# Designing an antibody Fv against MAF1

The target was the repressor of RNA polymerase III transcription MAF1 homolog.

Target sequence: MLATMKLIENSDLSRITALLDRFDASDRVFDVKLELLAFSAKRSDGSIKHLQHAEYFSYLMNHCFPDYSFSHLSMKHFKQVKNLGAVINNIDYNLSFIVERFVPGFAKDFWVVIMDIMPIKDVDIYTYDYSGEDGPFNEGSCLQSFNYFFLDKRQQLVLFLCCMTTGKCNSNQRLRDDQSFTTPCYQENVSSCNEEDCLSDFEVPETMT

Starting Fv, numbered sequentially along each chain: VH: EVQLVQSGAEVKKPGASVKVSCKASGYTYGLYGVYWVRQAPGQGLEWIGEIAALFDDTNFNEKFKSRATLTVDTSTSTAYLELSSLRSEDTAVYYCARGLFYDYWGQGTLVTVSS VL: DIQMTQSPSSLSASVGDRVTITCKASQNINKGFAWFQQKPGKAPKGLIYSVSNLESGVPSRFSGSGSGTDFTLTISSLQPEDFATYYCQQIGSYPPTFGQGTKVEIK

This is the structural model for those sequences.
Amino acid sequence: MLATMKLIENSDLSRITALLDRFDASDRVFDVKLELLAFSAKRSDGSIKHLQHAEYFSYLMNHCFPDYSFSHLSMKHFKQVKNLGAVINNIDYNLSFIVERFVPGFAKDFWVVIMDIMPIKDVDIYTYDYSGEDGPFNEGSCLQSFNYFFLDKRQQLVLFLCCMTTGKCNSNQRLRDDQSFTTPCYQENVSSCNEEDCLSDFEVPETMT
Amino acid sequence: EVQLVQSGAEVKKPGASVKVSCKASGYTYGLYGVYWVRQAPGQGLEWIGEIAALFDDTNFNEKFKSRATLTVDTSTSTAYLELSSLRSEDTAVYYCARGLFYDYWGQGTLVTVSS
Amino acid sequence: DIQMTQSPSSLSASVGDRVTITCKASQNINKGFAWFQQKPGKAPKGLIYSVSNLESGVPSRFSGSGSGTDFTLTISSLQPEDFATYYCQQIGSYPPTFGQGTKVEIK
């Protein structure tokens, strides 16, 4: 009845996702979600229904993180990102160039697949601002993360990319202060997943009460 | 569905050149890269090189670097491998392929180099 | 260059047999690993990508496992159409390289 939302199977995305599933990059492990959603504003009777974009984003996140619920989110939980260059740089420095060191040619293949799906220069880009400590992005083992929603209104597509990074020193026994990985790893455009670094979204709901 | 269709078999003499074509349907090489692999009779698979036209990027197996040329004609969705200074050991089936894990292959082109 | 060493070079098996083929990389290639099937006169066909993911249309009797440097292809119950040569491949370093192949023949 409501607007149709359908996850789209794409064989090139599936191969990228399979390569990046718990990808071991020596000093860290990546967990990457990369999913494509098609949507339609039409109702079953042919009339137009205008969905907020948050409904598409929540659908993707519920799919990728089934242990969590995102159905309560509205557009206020998502920040529009206007600087495409910053998005590309963040993805490259924190994912594709690192993977490239282990899989030559990966960065080019990655961007070719993305650009075949949508013209990222002409789409709206959003990121989820964390709203609590129980989400997948706020878990204590997560050193850093980023997420982007690429919204192409013309094609009625959303591409969701989420990267979460965990350190390797917790493979045996962890959480000792003599561990170097208990200190946040500073990236130029990706913050540590420490709860203090990820609490900005949490503050808004409490002050409104 | 992606299909890669290669040119027909060739017979060459030592010292000559050969140009093998690989035409795509279902996508354009201007966006995607293409890989070239060969297989000598009764032997395994040997990587020749790749071209990613979108990035003006080519990479070659050092063994072929001085003799191989890779090009793409985006208007016809056709990739080309040219191999010069042919020797008898260049007799092989030449394949084009695409995808991160070489997901799609052409049918192969037999090149025979004999006096 | 990363050497990919397959074992065995050939094997004979009967329909219904469990077949195991191994492939060892000379250095860690992470998940940049795939298996291909090739029948005489045909191009290689993708079988398993990224170590353990079945290509579309590949029967569930095929499975892949392994990590880092040691990889295994298993056919749980060999069928007549499975008699072919199998190749492993790495994309973890330039140049991409293939194993020498394992020919699976009728016993």
């Amino acid at each position: 009845m409501l607007a149709t939302m359908k996850l789209i199977e794409n064989s090139d995305l599936s191969r990228i996702t399979a390569l990046l599933d718990r990808f071991d990059a020596s000093d860290r492990v990546f967990d990457v979600k990369l999913e494509l959603l098609a949507f339609s504003a039409k109702r079953s009777d042919g009339s137009i229904k205008h969905l907020q974009h948050a409904e598409y984003f929540s659908y993707l996140m519920n799919h990728c993180f089934p242990d969590y619920s995102f159905s309560h989110l509205s557009m206020k939980h998502f920040k529009q990102v206007k600087n495409l260059g910053a998005v590309i740089n963040n993805i490259d420095y924190n994912l594709s160039f690192i993977v490239e060191r282990f899989v030559p040619g990966f960065a080019k293949d990655f961007w070719v697949v993305i650009m075949d799906i949508m013209p990222i220069k002409d789409v709206d880009i959003y990121t989820y601002d964390y709203s609590g400590e129980d989400g997948p992005f706020n878990e204590g083992s997560c050193l850093q993360s980023f997420n982007y929603f690429f919204l192409d209104k013309r094609q009625q597509l959303v591409l969701f990319l989420c990267c979460m990074t965990t350190g390797k020193c917790n493979s045996n026994q962890r959480l000792r202060d003599d561990q170097s990985f208990t200190t946040p790893c500073y990236q130029e455009n990706v913050s540590s997943c420490n709860e203090e670094d990820c609490l900005s979204d949490f503050e808004v709901p409490e002050t409104m009460t | 569905e992606v299909q890669l269709v290669q040119s027909g078999a060739e017979v060459k003499k030592p010292g000559a050149s050969v140009k093998v074509s690989c035409k795509a349907s279902g996508y354009t090489y201007g966006l995607y890269g293409v890989y070239w692999v060969r297989q000598a009779p009764g032997q395994g698979l040997e990587w020749i090189g790749e071209i990613a036209a979108l990035f003006d990027d080519t990479n070659f197996n050092e063994k072929f670097k001085s003799r191989a040329t890779l090009t793409v004609d985006t208007s016809t969705s056709t990739a080309y491998l040219e191999l010069s200074s042919l020797r008898s050991e260049d007799t092989a089936v030449y394949y084009c392929a695409r995808g991160l894990f070489y997901d799609y292959w052409g049918q192969g082109t037999l090149v025979t180099v004999s006096s | 260059d990363i050497q990919m060493t397959q074992s065995p070079s050939s094997l004979s098996a009967s329909v219904g047999d469990r077949v195991t083929i191994t492939c060892k990389a000379s250095q860690n290639i992470n998940k940049g690993f795939a298996w291909f099937q090739q029948k005489p006169g045909k191009a290689p066909k993708g079988l398993i990508y990224s170590v353990s993911n079945l290509e579309s249309g590949v029967p569930s009797r095929f499975s892949g496992s392994g990590s880092g440097t040691d990889f295994t292809l298993t056919i749980s119950s060999l069928q007549p159409e499975d008699f072919a040569t199998y190749y492993c491949q790495q994309i973890g370093s330039y140049p991409p390289t293939f194993g020498q192949g394992t020919k699976v023949e009728i016993k």

All structures and binding effects here came from computational prediction, not measurement.

## Round 1: Heavy 33

Arginine in place of heavy Gly33, in CDR-H1, was predicted to boost binding greatly. Glycine had made no steady contact, whereas arginine formed a salt bridge with target Asp109 and a hydrogen bond to the backbone of target Gly105. The pose shifted, adding contacts such as heavy Tyr32 against target Val113. Both filling an empty position and resettling its neighbors probably helped. This variant became the working design.

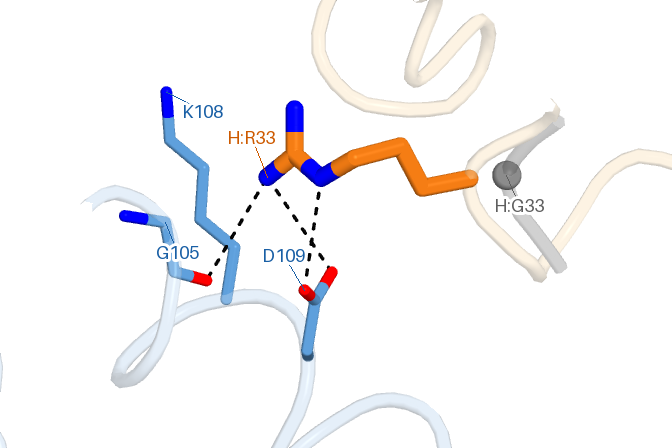
Arginine (orange) in place of heavy Gly33 (gray), with target Gly105, Lys108 and Asp109 (blue). Dashes in these pictures mark polar contacts in a single prediction; only those that persist from model to model count as bonds in the text.

## Round 2: Light 92

Proline in place of light Gly92, in CDR-L3, was computed to be highly unfavorable. Glycine had only grazed target Phe102, Val103 and Pro104. The variant could not be placed reliably on the target, though proline's rigid ring may have distorted the loop. Glycine stayed.

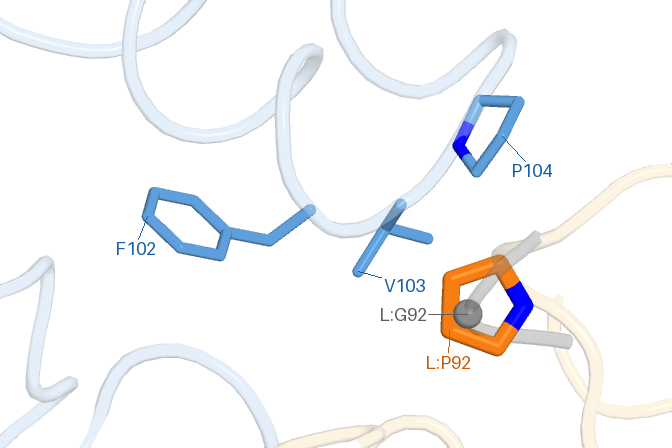
Proline in place of light Gly92, overlaid on the earlier pose, with target Phe102, Val103 and Pro104.

## Round 3: Heavy 98

With asparagine in place of heavy Arg98, at the base of CDR-H3, the complex was predicted to be strongly destabilized. Arginine's salt bridge with target Asp12 disappeared, asparagine found no lasting partner, and the Fv adopted a different pose. With so much movement, the lost bridge could not be singled out as the cause. The change was rejected.

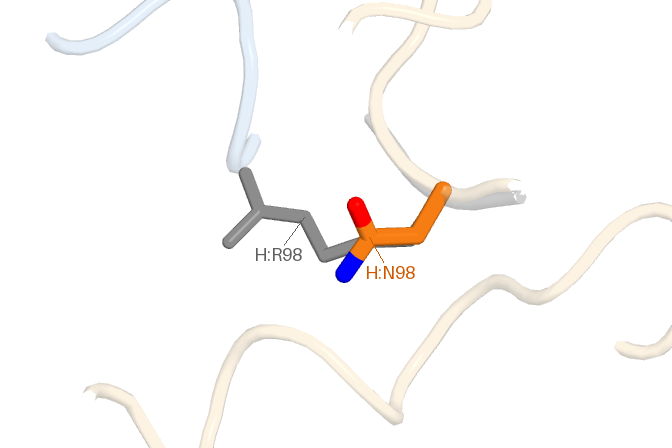
Asparagine in place of heavy Arg98, with the old binder overlaid on the new pose.

## Round 4: Heavy 103 and light 92

Alanine in place of both heavy Asp103 and light Gly92 was computed to be favorable. In CDR-H3, Asp103 had formed a salt bridge with target Arg15 but also sat near the like charge of target Asp12. Alanine still packed against Arg15, so relief from repulsion may have outweighed the lost bridge. Light Ala92 merely brushed target Phe102 and Pro104. Neither change was tested alone, and both entered the working design.

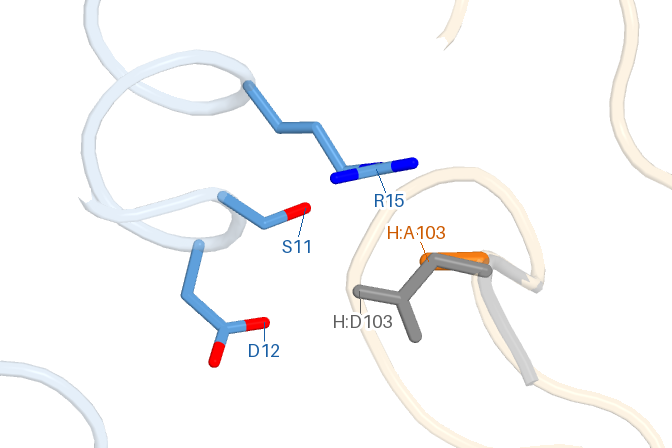
Alanine in place of heavy Asp103, with target Ser11, Asp12 and Arg15.

## Round 5: Heavy 101 and 104

Threonine in place of heavy Phe101, together with valine in place of heavy Tyr104, was predicted to diminish binding sharply. In CDR-H3, Phe101 had rested against target Arg15 and Leu19, while Tyr104 had hydrogen-bonded to target Ser11. No dependable pose emerged. Shrinking both aromatics may have left the loop too little surface against this helix, and the pair was dropped.

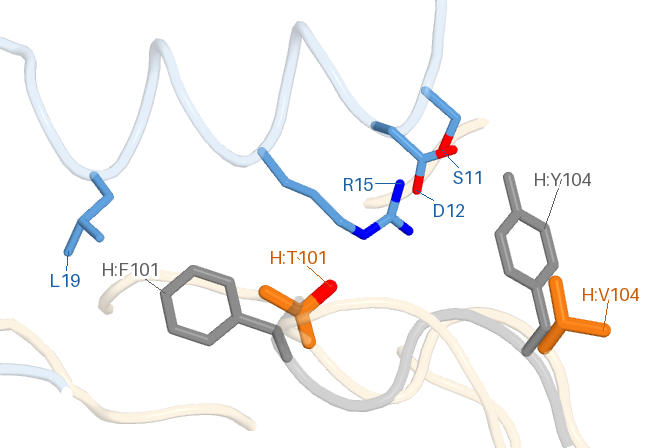
Threonine and valine in place of heavy Phe101 and Tyr104, overlaid on the earlier pose, with target Ser11, Asp12, Arg15 and Leu19.

## Round 6: Light 31

Arginine in place of light Lys31, in CDR-L1, was predicted to destabilize the complex. Lysine had hydrogen-bonded to the backbone of target Ala18, Leu19 and Asp21 and packed against Leu19. Arginine kept only the Ala18 bond. Charge alone was apparently insufficient: lysine's compact amino group probably suited the carbonyls at this helix end better than a broad, flat guanidinium. Lysine was retained.

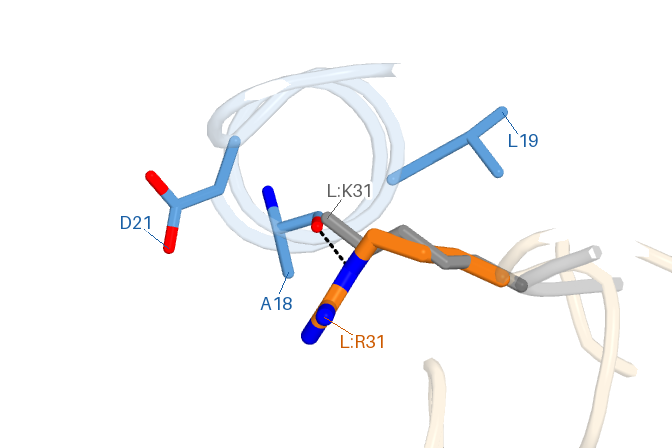
Arginine in place of light Lys31, with target Ala18, Leu19 and Asp21.

## Round 7: Light 31 and 49

Histidine in place of light Lys31 and glutamine in place of light Tyr49 were together computed to be very unfavorable. Lysine's backbone bonds vanished, as did the packing of framework Tyr49 against target Arg15 and Ala18, and neither replacement held a contact. The pose shifted, separating heavy Leu100 from target Arg15 and light Asn30 from target Phe23. Either loss could have loosened the fit, and neither change was kept.

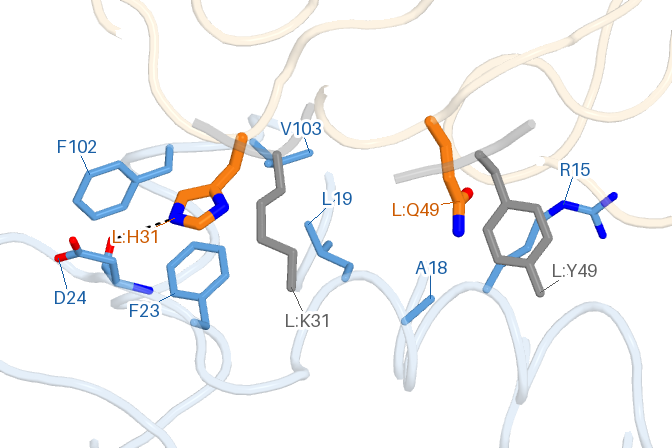
Histidine and glutamine in place of light Lys31 and Tyr49, with target residues including Arg15, Ala18, Leu19 and Phe23.

## Round 8: Light 30

Arginine in place of light Asn30, in CDR-L1, left predicted binding about the same. Like asparagine, it packed against target Phe23 and bonded to the backbone of target Asp24, and it also reached target Phe102. Light Lys31 meanwhile lost its hold on target Leu19, perhaps cancelling the gain. The working design kept asparagine.

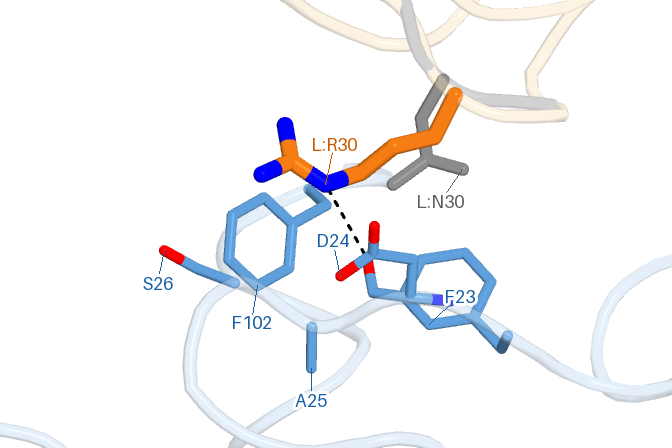
Arginine in place of light Asn30, with target residues including Phe23, Asp24 and Phe102.

## Round 9: Light 92

A steep drop in binding was predicted for tyrosine in place of light Ala92. Where alanine had hardly met the target, the ring packed against target Phe23 and Phe102. Light Lys31 gained a salt bridge with target Asp21 but lost its bonds to target Ala18 and Leu19, along with its Leu19 packing. Despite further new contacts elsewhere, the added bulk seemed to disturb a better arrangement. Alanine stayed.

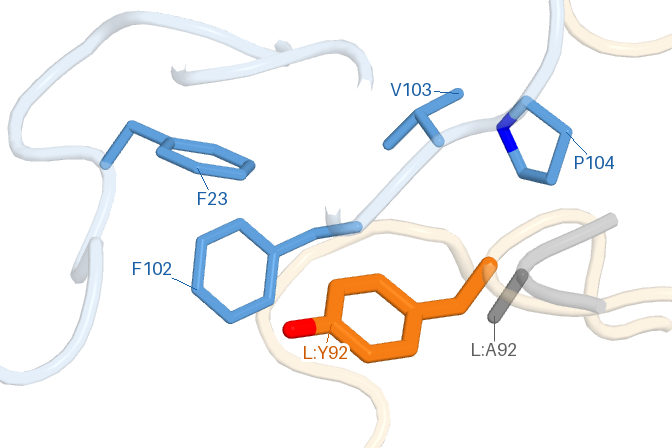
Tyrosine in place of light Ala92, with target Phe23, Phe102, Val103 and Pro104.

## Round 10: Heavy 28 and light 31

Tyrosine in place of heavy Thr28, combined with isoleucine in place of light Lys31, was predicted to destabilize the complex severely. In CDR-H1, threonine had skimmed target Asp116, and tyrosine made no stable contact. Isoleucine packed against target Leu19, Phe23 and Val103, but its side chain could not donate hydrogen bonds. Light Ser50 also lost target Ala18. Hydrophobic packing appeared a poor substitute for lysine's bonds, although the heavy change may have contributed. Both were discarded.

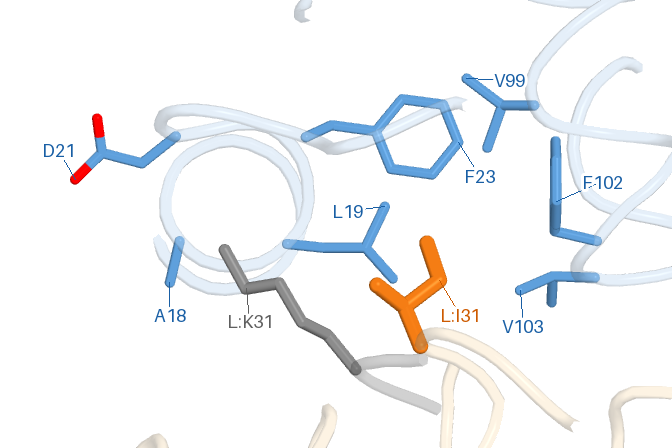
Isoleucine in place of light Lys31, with target residues including Ala18, Leu19, Asp21, Phe23 and Val103.

## Round 11: Heavy 55 and 104

Glutamate in place of heavy Phe55, with threonine in place of heavy Tyr104, was computed to be roughly neutral. In CDR-H2, glutamate kept phenylalanine's packing against target Lys108, without forming a salt bridge, and gave up target Val112. Threonine lost the bond to target Ser11, heavy Asp57 lost its bridge to Lys108, and heavy Tyr29 took over from Tyr32 at target Asp116. The pair was not adopted, but its tolerance suggested that Phe101 had been the costlier loss in round 5.

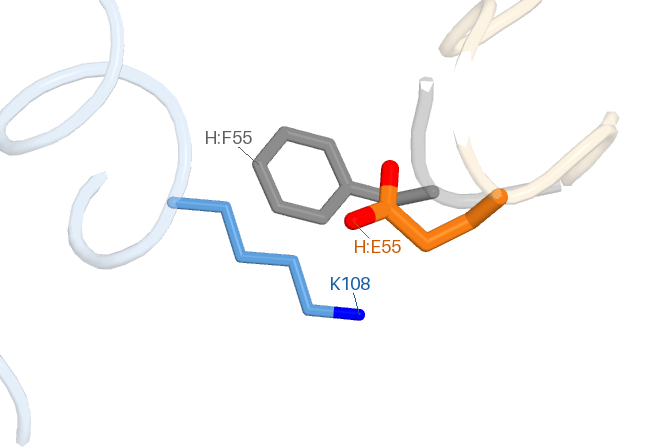
Glutamate in place of heavy Phe55, with target Lys108 and the old binder overlaid on the new pose.

## Round 12: Heavy 101 and light 49

Tyrosine in place of heavy Phe101 and phenylalanine in place of light Tyr49 had little effect on the complex's predicted stability. Light Phe49 still packed against target Arg15 and Ala18, suggesting that the ring mattered more than the hydroxyl. Heavy Tyr101 touched target Arg15 and Leu19 more lightly than phenylalanine had, and light Lys31 lost its bond to Leu19. The working design stood.

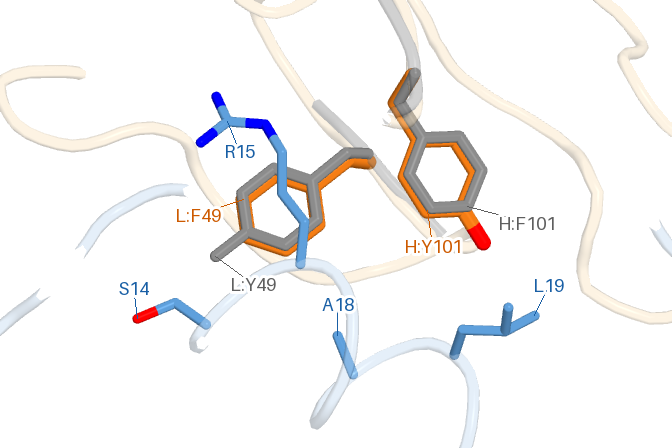
Phenylalanine in place of light Tyr49 and tyrosine in place of heavy Phe101, with target Ser14, Arg15, Ala18 and Leu19.

## Round 13: Heavy 98 and light 94

Serine in place of heavy Arg98, alongside arginine in place of light Tyr94, was predicted to boost binding. Serine gave up the salt bridge with target Asp12, which was thus dispensable in this setting. In CDR-L3, arginine packed against target Pro104 as tyrosine had. Heavy Tyr29 gained contacts with target Asp116 and Ile117, while heavy Tyr32 and Leu100 lost hydrogen bonds to target Asp116 and Arg15, respectively. The contacts did not clearly explain the gain or the contrast with round 3. Both changes were carried forward.

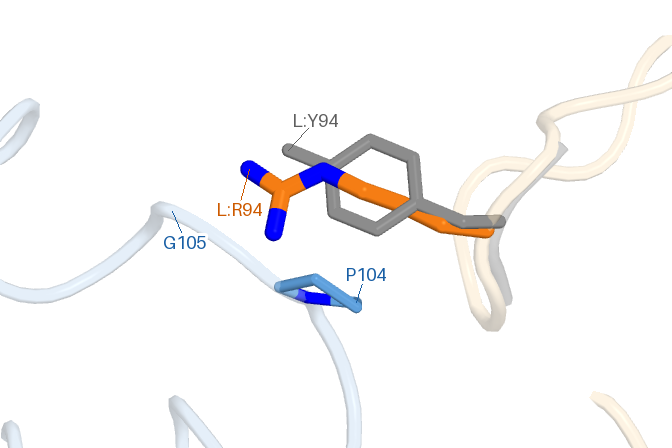
Arginine in place of light Tyr94, with target Pro104 and Gly105.

## Round 14: Heavy 29 and 32

Glycine in place of heavy Tyr29, plus phenylalanine in place of heavy Tyr32, was computed to make little difference. Glycine shed the packing along target Asp116 through Pro119 but kept the backbone bond to Asp116, which heavy Thr28 now also bonded. Phenylalanine lost tyrosine's hydrogen bond to target Asp12 yet still packed against it and target Val112, Val113 and Asp116. Backbone bonding and ring packing seemed sufficient here. Neither change was taken up.

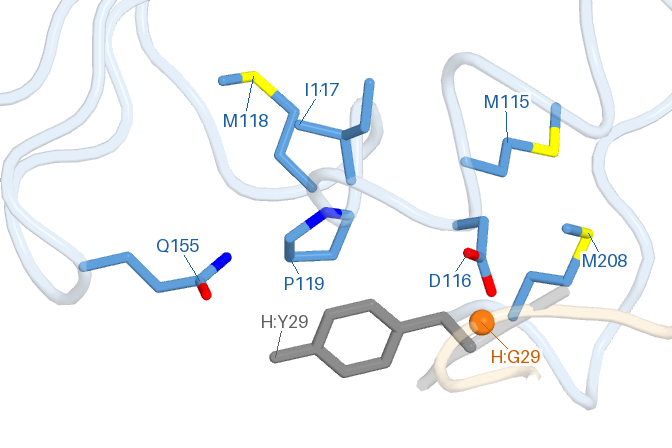
Glycine in place of heavy Tyr29, with target residues including Asp116, Ile117, Met118 and Pro119.

## Round 15: Heavy 32 and 33

Predicted binding barely moved with phenylalanine in place of heavy Tyr32 and valine in place of heavy Arg33. This time Phe32 only grazed target Val112. Valine lacked arginine's bonds to target Gly105 and Asp109 but packed against target Asp109 and Val112, while heavy Thr28, Tyr29 and Leu31 found new contacts. The benefit in round 1 may therefore have owed as much to filling the space as to charge. The pair was set aside.

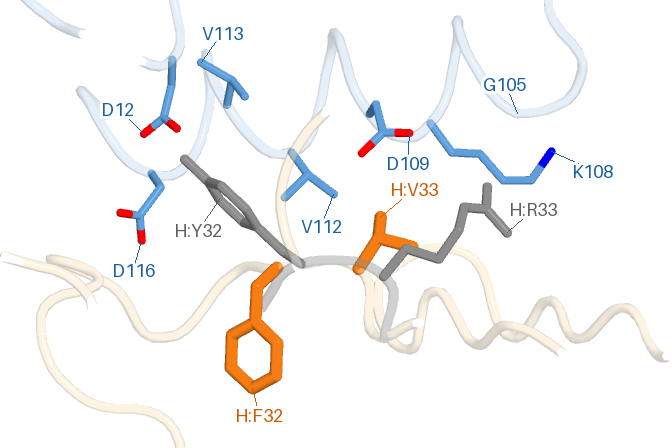
Valine and phenylalanine in place of heavy Arg33 and Tyr32, with target residues including Asp12, Gly105, Asp109 and Val112.

## The resulting design

The best design came from round 13 and carried heavy Arg33, Ser98 and Ala103 with light Ala92 and Arg94. Its interface was modelled confidently, and it was predicted to bind far better than the starting Fv.

Final sequence: VH: EVQLVQSGAEVKKPGASVKVSCKASGYTYGLYRVYWVRQAPGQGLEWIGEIAALFDDTNFNEKFKSRATLTVDTSTSTAYLELSSLRSEDTAVYYCASGLFYAYWGQGTLVTVSS VL: DIQMTQSPSSLSASVGDRVTITCKASQNINKGFAWFQQKPGKAPKGLIYSVSNLESGVPSRFSGSGSGTDFTLTISSLQPEDFATYYCQQIASRPPTFGQGTKVEIK

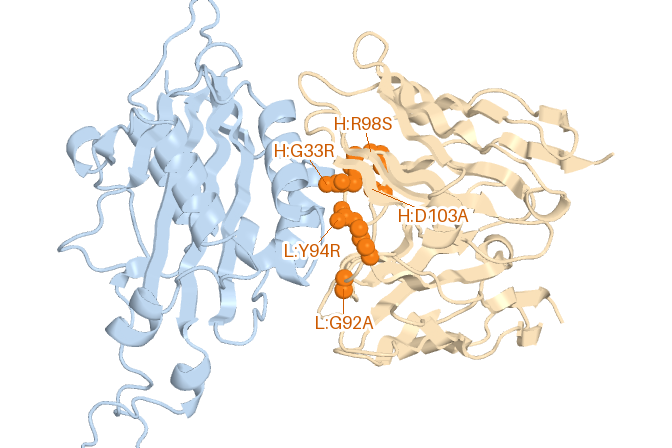
The final complex, with the target pale blue, the binder pale orange and the side chains that differed from the start as orange spheres.

## What the predictions favored

Along the target helix bearing Arg15, Ala18 and Leu19, the predictions favored aromatic rings at heavy 101 and light 49, with or without a hydroxyl, and lysine at light 31 to bond with the backbone at the helix end. Every replacement of that lysine, alone or paired, fared worse. Heavy Leu100 and light Glu55, both untested, added packing and a salt bridge at target Arg15.

Across target Asp109 to Asp116, they favored arginine over glycine at heavy 33, with valine tolerated in a paired change. An aromatic at heavy 32 and backbone bonds from CDR-H1 to target Asp116 completed this patch. Heavy 29, 55 and 104 and light 30 were more permissive.

Small residues suited light 92, beside target Phe102, and heavy 103, where uncharged alanine avoided repelling target Asp12. Heavy Ser98 and light Arg94 were supported only as a pair. The predictions argued against proline or a bulky ring at light 92, asparagine at heavy 98, shrinking heavy 101 and 104 together, and adding packing at the expense of light Lys31's hydrogen bonds.